Student: The target is a DUF4783 domain-containing protein from Chitinophagaceae.

Its sequence: MKKILLLAGVVLSLLSFRVSGDADSIINALKDGNAEQLSQYFDNILDVKLPEKDEIKNVGKNQAGITLKSFFADNKVKGFELSSQREMGGTMYITGKLQAAAKSYNITLMMKSKADKMAIITVRIN

The starting minibinder: SMLIRILKKILKILEKILKKLPDSEEVQNKKFDLEMLFDNLEDIEKIEKKIESGDDDDGEELESEYNSKMIQFIFDLIKFIIELIAYIANQ

The two are predicted to dock like this:
Amino acid sequence: MKKILLLAGVVLSLLSFRVSGDADSIINALKDGNAEQLSQYFDNILDVKLPEKDEIKNVGKNQAGITLKSFFADNKVKGFELSSQREMGGTMYITGKLQAAAKSYNITLMMKSKADKMAIITVRIN
Amino acid sequence: SMLIRILKKILKILEKILKKLPDSEEVQNKKFDLEMLFDNLEDIEKIEKKIESGDDDDGEELESEYNSKMIQFIFDLIKFIIELIAYIANQ
């Protein structure tokens, strides 16, 4: 009985260990205020929403990266506090607060698993 | 297919329900969950269209992918509905 419970615990731990390392890297990029590192995870096309602006759909990866880097630099984003991380069938979202110089911003990232990688398909900052 | 159309109608009904709830962090998280369900269902629809077209050499792999994603979608949808009902009941 006890040995079976230990084996079940080890198996469950191993299954948990297979959680994508890309999600951790994305969270670390946010914590470092590193928009360039974060943009490496963008899909080829993604939706981008910045504070006080309308959402822009189907933005190219390079343009989205320039836009996000400018936002992080202009607001001196230096940190991130994770609020939630949920996964549904190969899609994941991460929410939390970007810690900028004057205020905190709410950020939501939605991403998909593509070809063994996570790809960000939506960035929303409010 | 009819199944995907029915599932899309269910998601739209859930979207209308969420829009009537007072704004909160929890309701916003449920809206994001629903957005993921819509997006996952669209991916399933794309796979179905590839299977129906017969243009792809990987038909057996596509059908396996369709079945796996549909099963996961159905579980995720049921979980979402249960959690939404529980949330509303506690308000």

Tutor: All structures and verdicts on binding here are computed predictions, and none rests on an experiment.

Student: What happens with phenylalanine in place of the binder's Asn29, on helix 2?

Tutor: Predicted binding is essentially unchanged. Asn29 only grazes the target's Ser84 and Tyr93. The ring rests against Ser84 to no clear benefit, so the starting design remains the incumbent, the best so far.

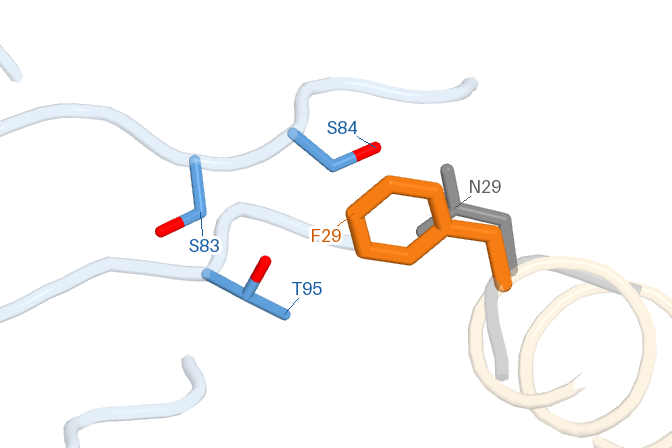
Phenylalanine (orange) in place of Asn29 (gray), with the target's Ser83, Ser84 and Thr95 in blue. These views use one predicted model apiece and draw its polar contacts as dashes; the text counts only contacts that most of the models share.

Student: And proline in place of Asp76, on helix 3?

Tutor: That mutant underperforms in silico and is dropped. Asp76 lies against the target's Met88, while the mutant cannot be placed reliably. Proline lacks a backbone amide hydrogen and may distort the helix supporting that contact.

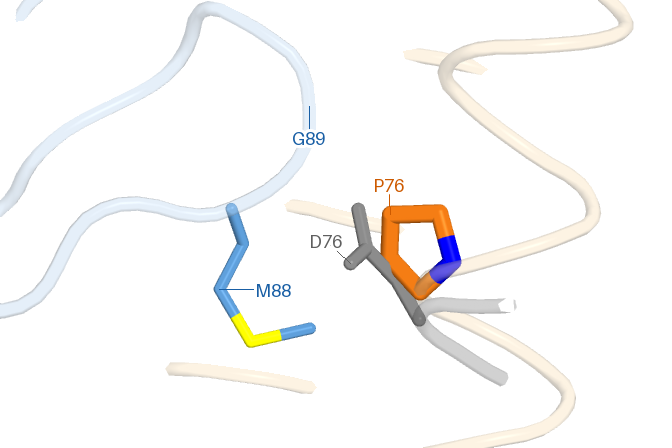
Proline in place of Asp76, with the target's Met88 and Gly89.

Student: What about serine in place of Asp33 and tryptophan in place of Asp43, both on helix 2?

Tutor: Predicted binding is reduced, so both aspartates stay. They form salt bridges with the target's Arg86 and Lys112, respectively. Losing those charge pairs is a plausible cause, but the mutant's position is uncertain and neither replacement is isolated.

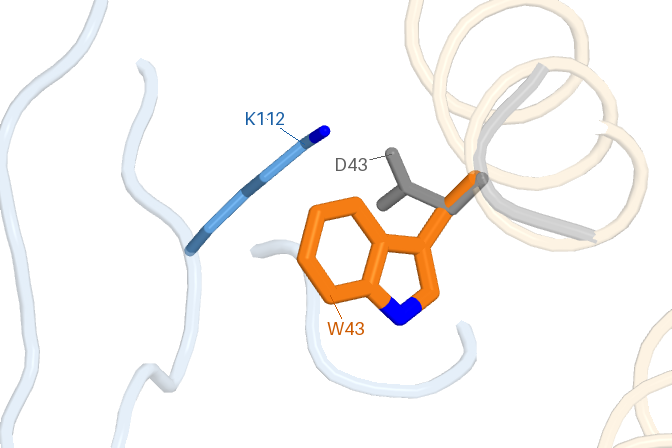
Tryptophan in place of Asp43, overlaid on the earlier pose, with the target's Lys112.

Student: How does isoleucine in place of Gln72, on helix 3, fare?

Tutor: It comes out about level in the prediction and is not kept. Gln72 merely brushes the target's Gly89, so there may be little to lose. Where isoleucine would sit is unresolved.

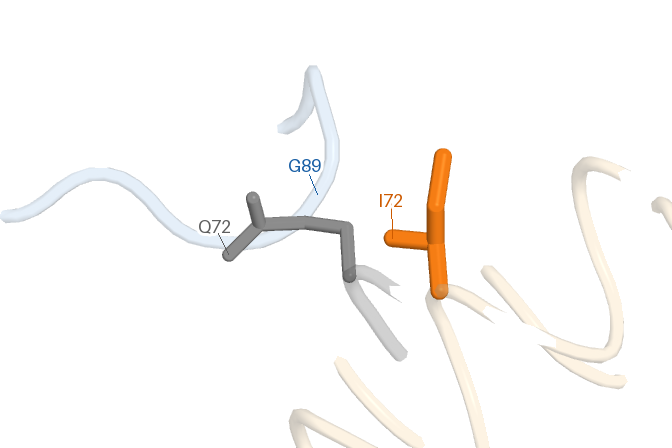
Isoleucine in place of Gln72, with the target's Gly89.

Student: Suppose helix 2 has leucine in place of Asn40 and serine in place of Asp43?

Tutor: The pair is predicted to impair binding and is discarded. Asn40 hydrogen-bonds to the target's Thr91 and the backbone of its Met88, which leucine's side chain cannot do. Serine also lacks the charge to pair with the target's Lys112. Either loss could matter, though there is no dependable model of the new contacts.

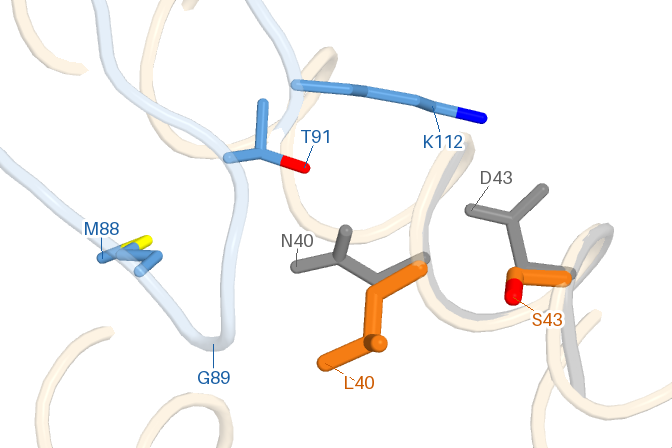
Leucine in place of Asn40 and serine in place of Asp43, overlaid on the earlier pose, with the target's Met88, Thr91 and Lys112.

Student: What does tryptophan in place of Lys79, on helix 3, do?

Tutor: It leaves predicted binding much the same, and the incumbent stands. Lys79 has no lasting hold on the target, and the mutant's placement is too uncertain to say whether tryptophan finds one.

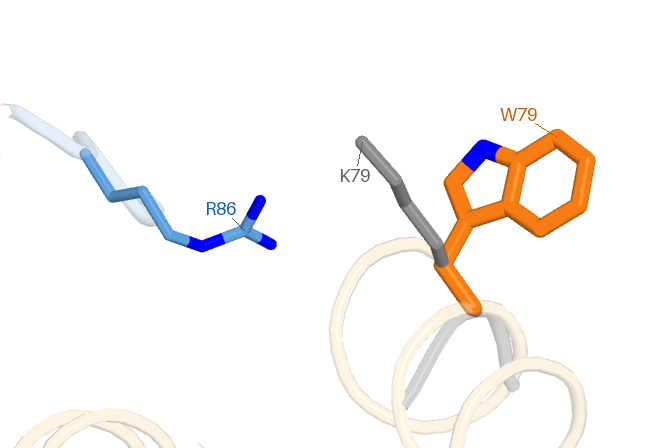
Tryptophan in place of Lys79, overlaid on the earlier pose, with the target's Arg86.

Student: And serine in place of Glu83, on the same binder helix?

Tutor: The two designs roughly tie in silico. Neither side chain engages the target consistently in these models, which may explain the indifference. Glu83 stays.

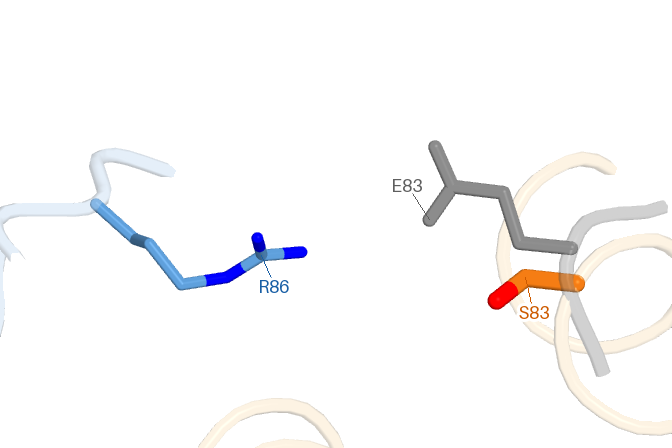
Serine in place of Glu83, with the target's Arg86.

Student: What comes of leucine in place of Phe32, on helix 2?

Tutor: This mutant outperforms the starting design in silico and becomes the incumbent. Phenylalanine lies across the target's strand residues Tyr93, Thr95 and Thr108, whereas leucine keeps Tyr93 and Thr108 and lets Thr95 go. A smaller, more flexible hydrophobic side chain may fit this surface more comfortably than a rigid ring.

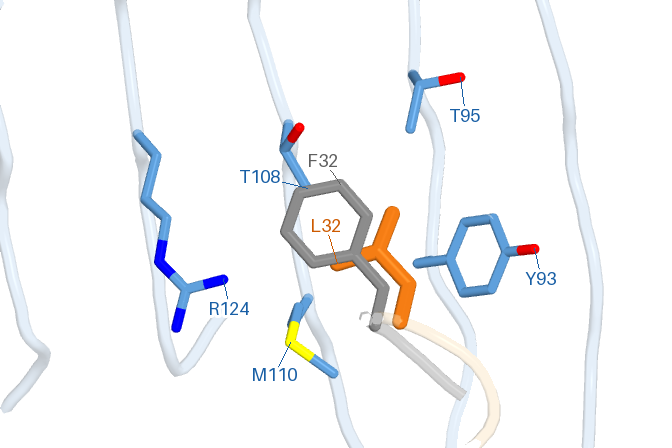
Leucine in place of Phe32, with the target's Tyr93, Thr95 and Thr108.

Student: How about glutamate in place of Asp33 with glycine in place of Glu83?

Tutor: The modelled interface deteriorates, so neither is kept. In the new incumbent, both original residues form salt bridges with the target's Arg86. Glu33 preserves its bridge but loses aspartate's hydrogen bond to the target's Tyr93, and glycine gives up the other bridge and may loosen helix 3. The binder's Glu26 picks up Arg86 and its Asn29 rearranges, apparently without compensating. Either replacement could be responsible.

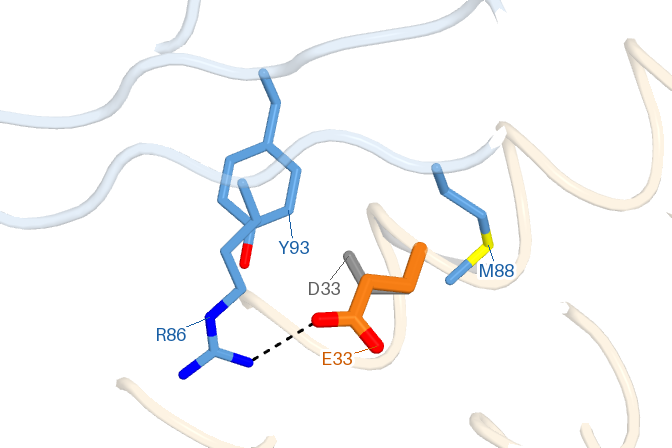
Glutamate in place of Asp33, with the old binder overlaid on the new pose and the target's Arg86, Met88 and Tyr93.

Student: And asparagine in place of Leu32, again with glutamate in place of Asp33?

Tutor: That combination falls far behind in the prediction and is dropped. It has no trustworthy pose. A polar amide is probably a poor substitute for leucine against the target's Tyr93 and Thr108, but the glutamate may share the blame.

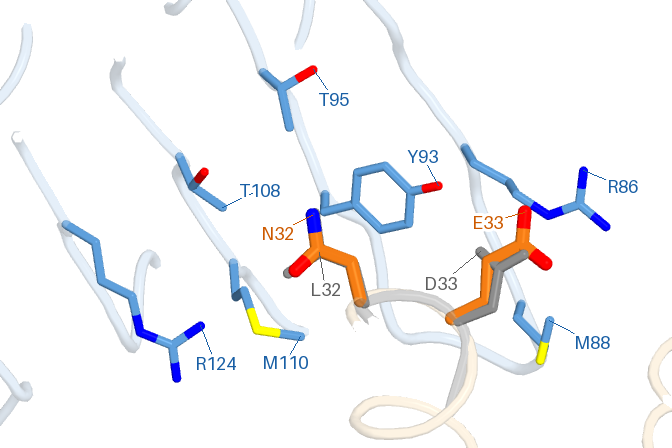
Asparagine in place of Leu32 and glutamate in place of Asp33, overlaid on the earlier pose, with the target's Arg86, Tyr93 and Thr108.

Student: What happens with threonine in place of Asp39 and aspartate in place of Glu42, on helix 2?

Tutor: Predicted binding is greatly improved, and this mutant takes over as incumbent. Asp39, paired with the target's Lys112 at the start, only skims Met110, Lys112 and Ile121 once the binder has Leu32. Threonine settles against Lys112, and the binder's Met36 gains the target's Glu87 and Met110, although the binder's Lys46 now nears the like charge of Lys112. Position 42 makes no regular contact either way, so a better fit at 39 is plausible but not established.

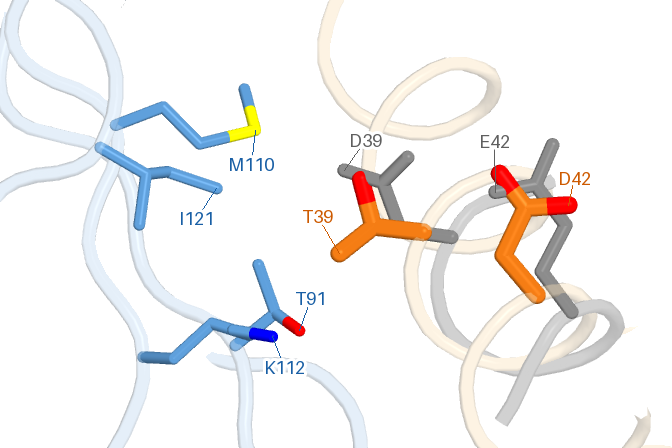
Threonine in place of Asp39 and aspartate in place of Glu42, with the target's Met110, Lys112 and Ile121.

Student: What about isoleucine in place of that Thr39?

Tutor: The modelled interface improves, giving a new incumbent. Isoleucine keeps the contact with the target's Lys112 and also reaches its Thr91 and Ile121. The larger nonpolar side chain seems to fill this patch better, even though the binder's Glu35 and Met36 lose touch with the target's Met110.

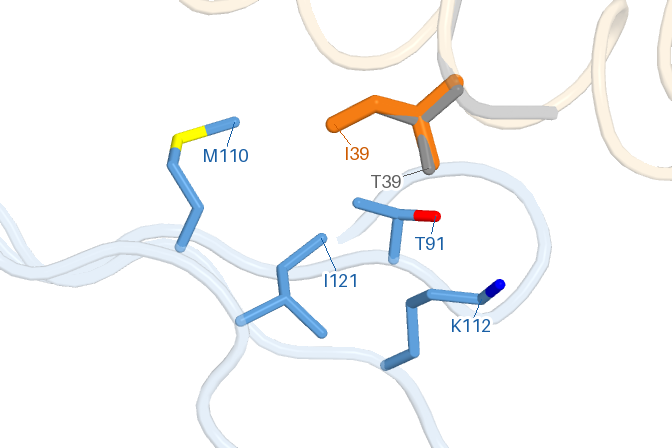
Isoleucine in place of Thr39, with the target's Thr91, Lys112 and Ile121.

Student: How does phenylalanine in place of Asn29 behave in this background?

Tutor: Predicted binding again holds about steady, so Asn29 stays. The ring meets the target's Ser83, Ser84 and Thr95, but the hydrogen bonds from the binder's Asn29 and Asp33 to the target's Tyr93 disappear. Gains and losses may cancel.

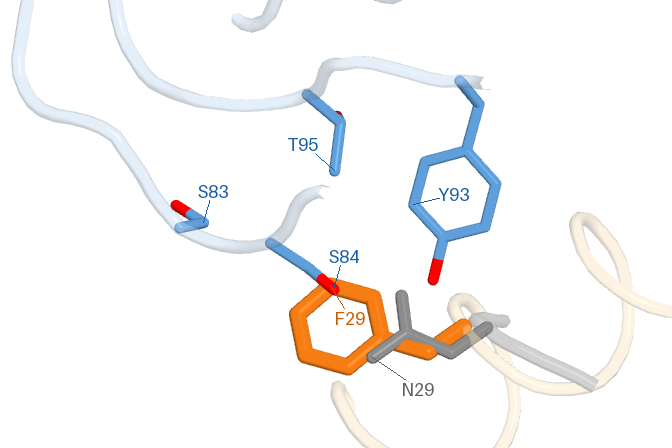
Phenylalanine in place of Asn29, with the target's Ser83, Ser84, Tyr93 and Thr95.

Student: Suppose helix 2 has aspartate in place of Glu35 and threonine in place of Ile39?

Tutor: Predicted binding is sharply reduced, and the incumbent stands. Glu35 forms a salt bridge with the target's Arg124 that aspartate loses, probably because it is too short. Threonine still meets the target's Thr91 and Lys112 but not Ile121. Since threonine alone already trails isoleucine, the lost bridge is unlikely to be the whole explanation.

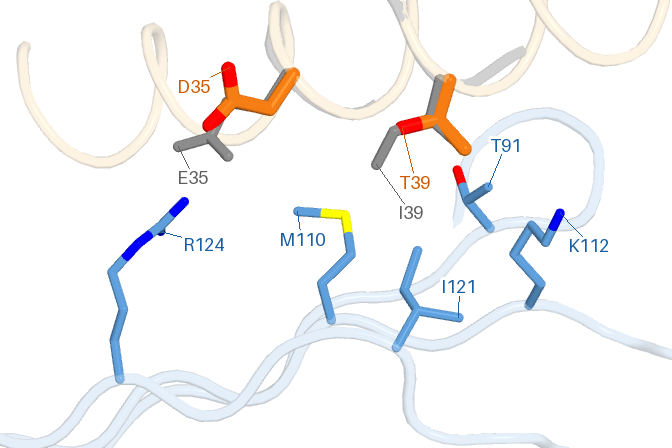
Aspartate in place of Glu35 and threonine in place of Ile39, with the target's Lys112, Ile121 and Arg124.

Student: And glutamate in place of Gln72?

Tutor: It makes no appreciable difference in silico and is not adopted. Both side chains just graze the target's Gly89, and the added charge finds no partner.

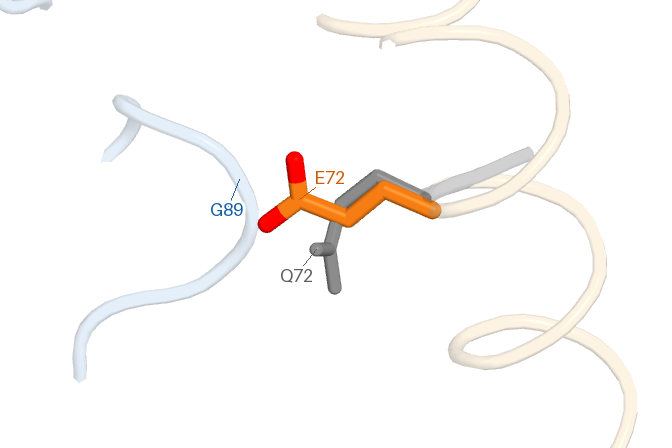
Glutamate in place of Gln72, with the target's Gly89.

Student: What does histidine in place of Lys30, on helix 2, do?

Tutor: The modelled interface is about as good as before, and Lys30 remains. Although this helix carries most of the interface, neither residue makes a persistent target contact.

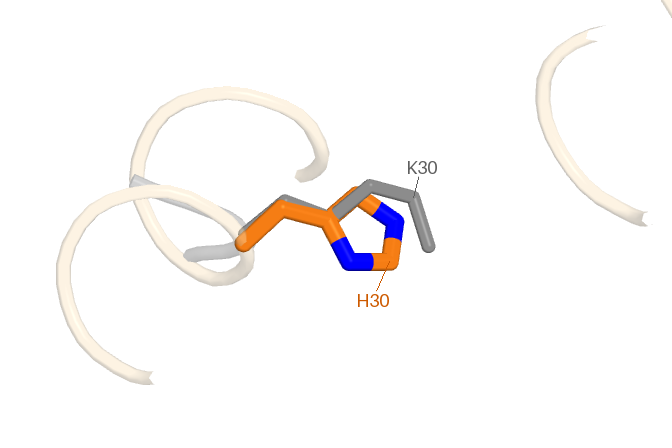
Histidine in place of Lys30, with no target residue near enough to be drawn.

Student: How about glutamine in place of Asn29 with asparagine in place of Ile39?

Tutor: This mutant comes out behind in the prediction and is set aside. Glutamine loses the backbone hydrogen bond with the target's Tyr93, and Asn39 retains only the target's Lys112. Some packing returns elsewhere, evidently too little. The result fits a nonpolar preference at 39, without separating the replacements.

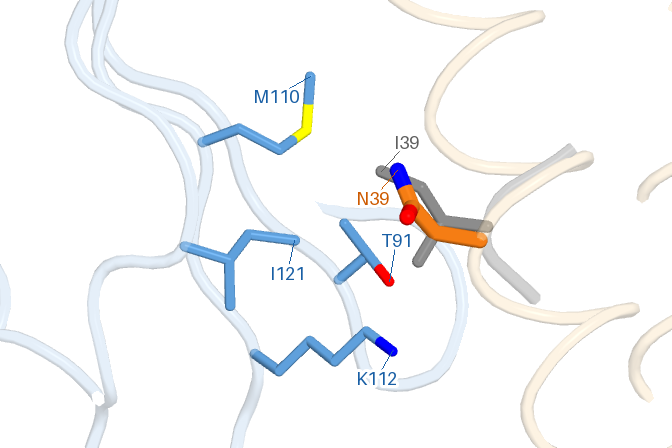
Asparagine in place of Ile39, with the target's Thr91, Lys112 and Ile121.

Student: What comes of glycine in place of Lys79?

Tutor: Predicted binding is effectively unchanged, so lysine stays. Neither residue holds on to the target. Together with the tryptophan result, this suggests that side-chain size matters little here.

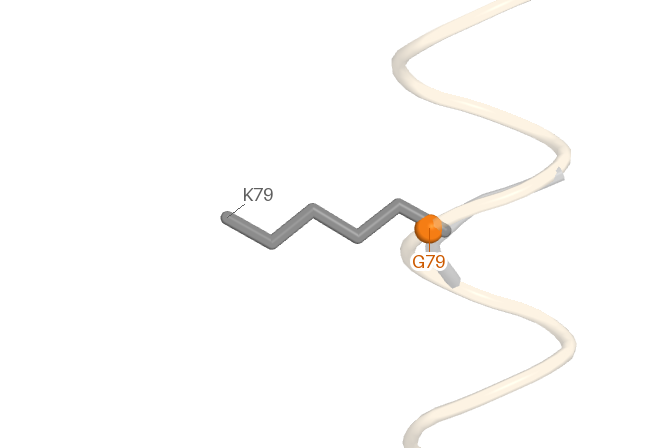
Glycine in place of Lys79, with no target residue near enough to be drawn.

Student: And phenylalanine in place of Leu32?

Tutor: It underperforms the incumbent in silico by a wide margin. The ring keeps the target's Tyr93 and Thr108 and regains Thr95, and the binder's Glu35 regains the target's Met110, so the contacts alone do not explain the loss. Leucine now leads in two backgrounds, which suggests that fit matters more than touching additional residues.

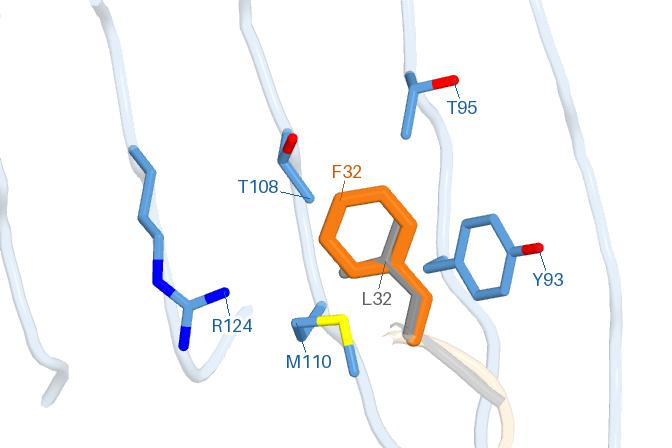
Phenylalanine in place of Leu32, with the target's Tyr93, Thr95 and Thr108.

Student: Which design is best overall?

Tutor: The one with leucine in place of Phe32, isoleucine in place of Asp39 and aspartate in place of Glu42. It comes out far ahead of the start in the prediction, with a confidently modelled interface.

Its sequence: SMLIRILKKILKILEKILKKLPDSEEVQNKKLDLEMLFINLDDIEKIEKKIESGDDDDGEELESEYNSKMIQFIFDLIKFIIELIAYIANQ

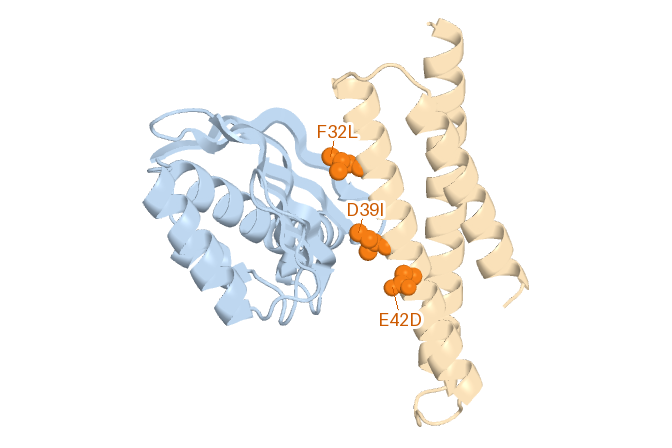
The final complex, with the target in pale blue, the binder in pale orange and the side chains that differ from the start as orange spheres.

Student: So what does this target want from a binder?

Tutor: The predictions favor a helix lying against the target's strands with aliphatic side chains at key points: leucine at 32 against the target's Tyr93 and Thr108, and isoleucine at 39 against its Thr91, Lys112 and Ile121. Single replacements support both. The binder's Met36 spreads over the target from Arg86 to Tyr93, and its Leu37 and Asp76 meet the target's Met88, though 36 and 37 are never varied.

Around these, the models favor polar groups with suitable reach: the binder's Asp33, Glu35 and Asp43 for the target's Arg86, Arg124 and Lys112, respectively, and its Asn40 for hydrogen bonds to the target's Thr91 and Met88 backbone. That evidence comes from paired replacements and is less certain.

The predictions argue against phenylalanine at 32 and proline at 76, and more tentatively against asparagine at 32 or 39 and against removing or resizing those acidic partners. Single replacements at binder positions 29, 30, 72, 79 and 83 leave predicted binding about where it is.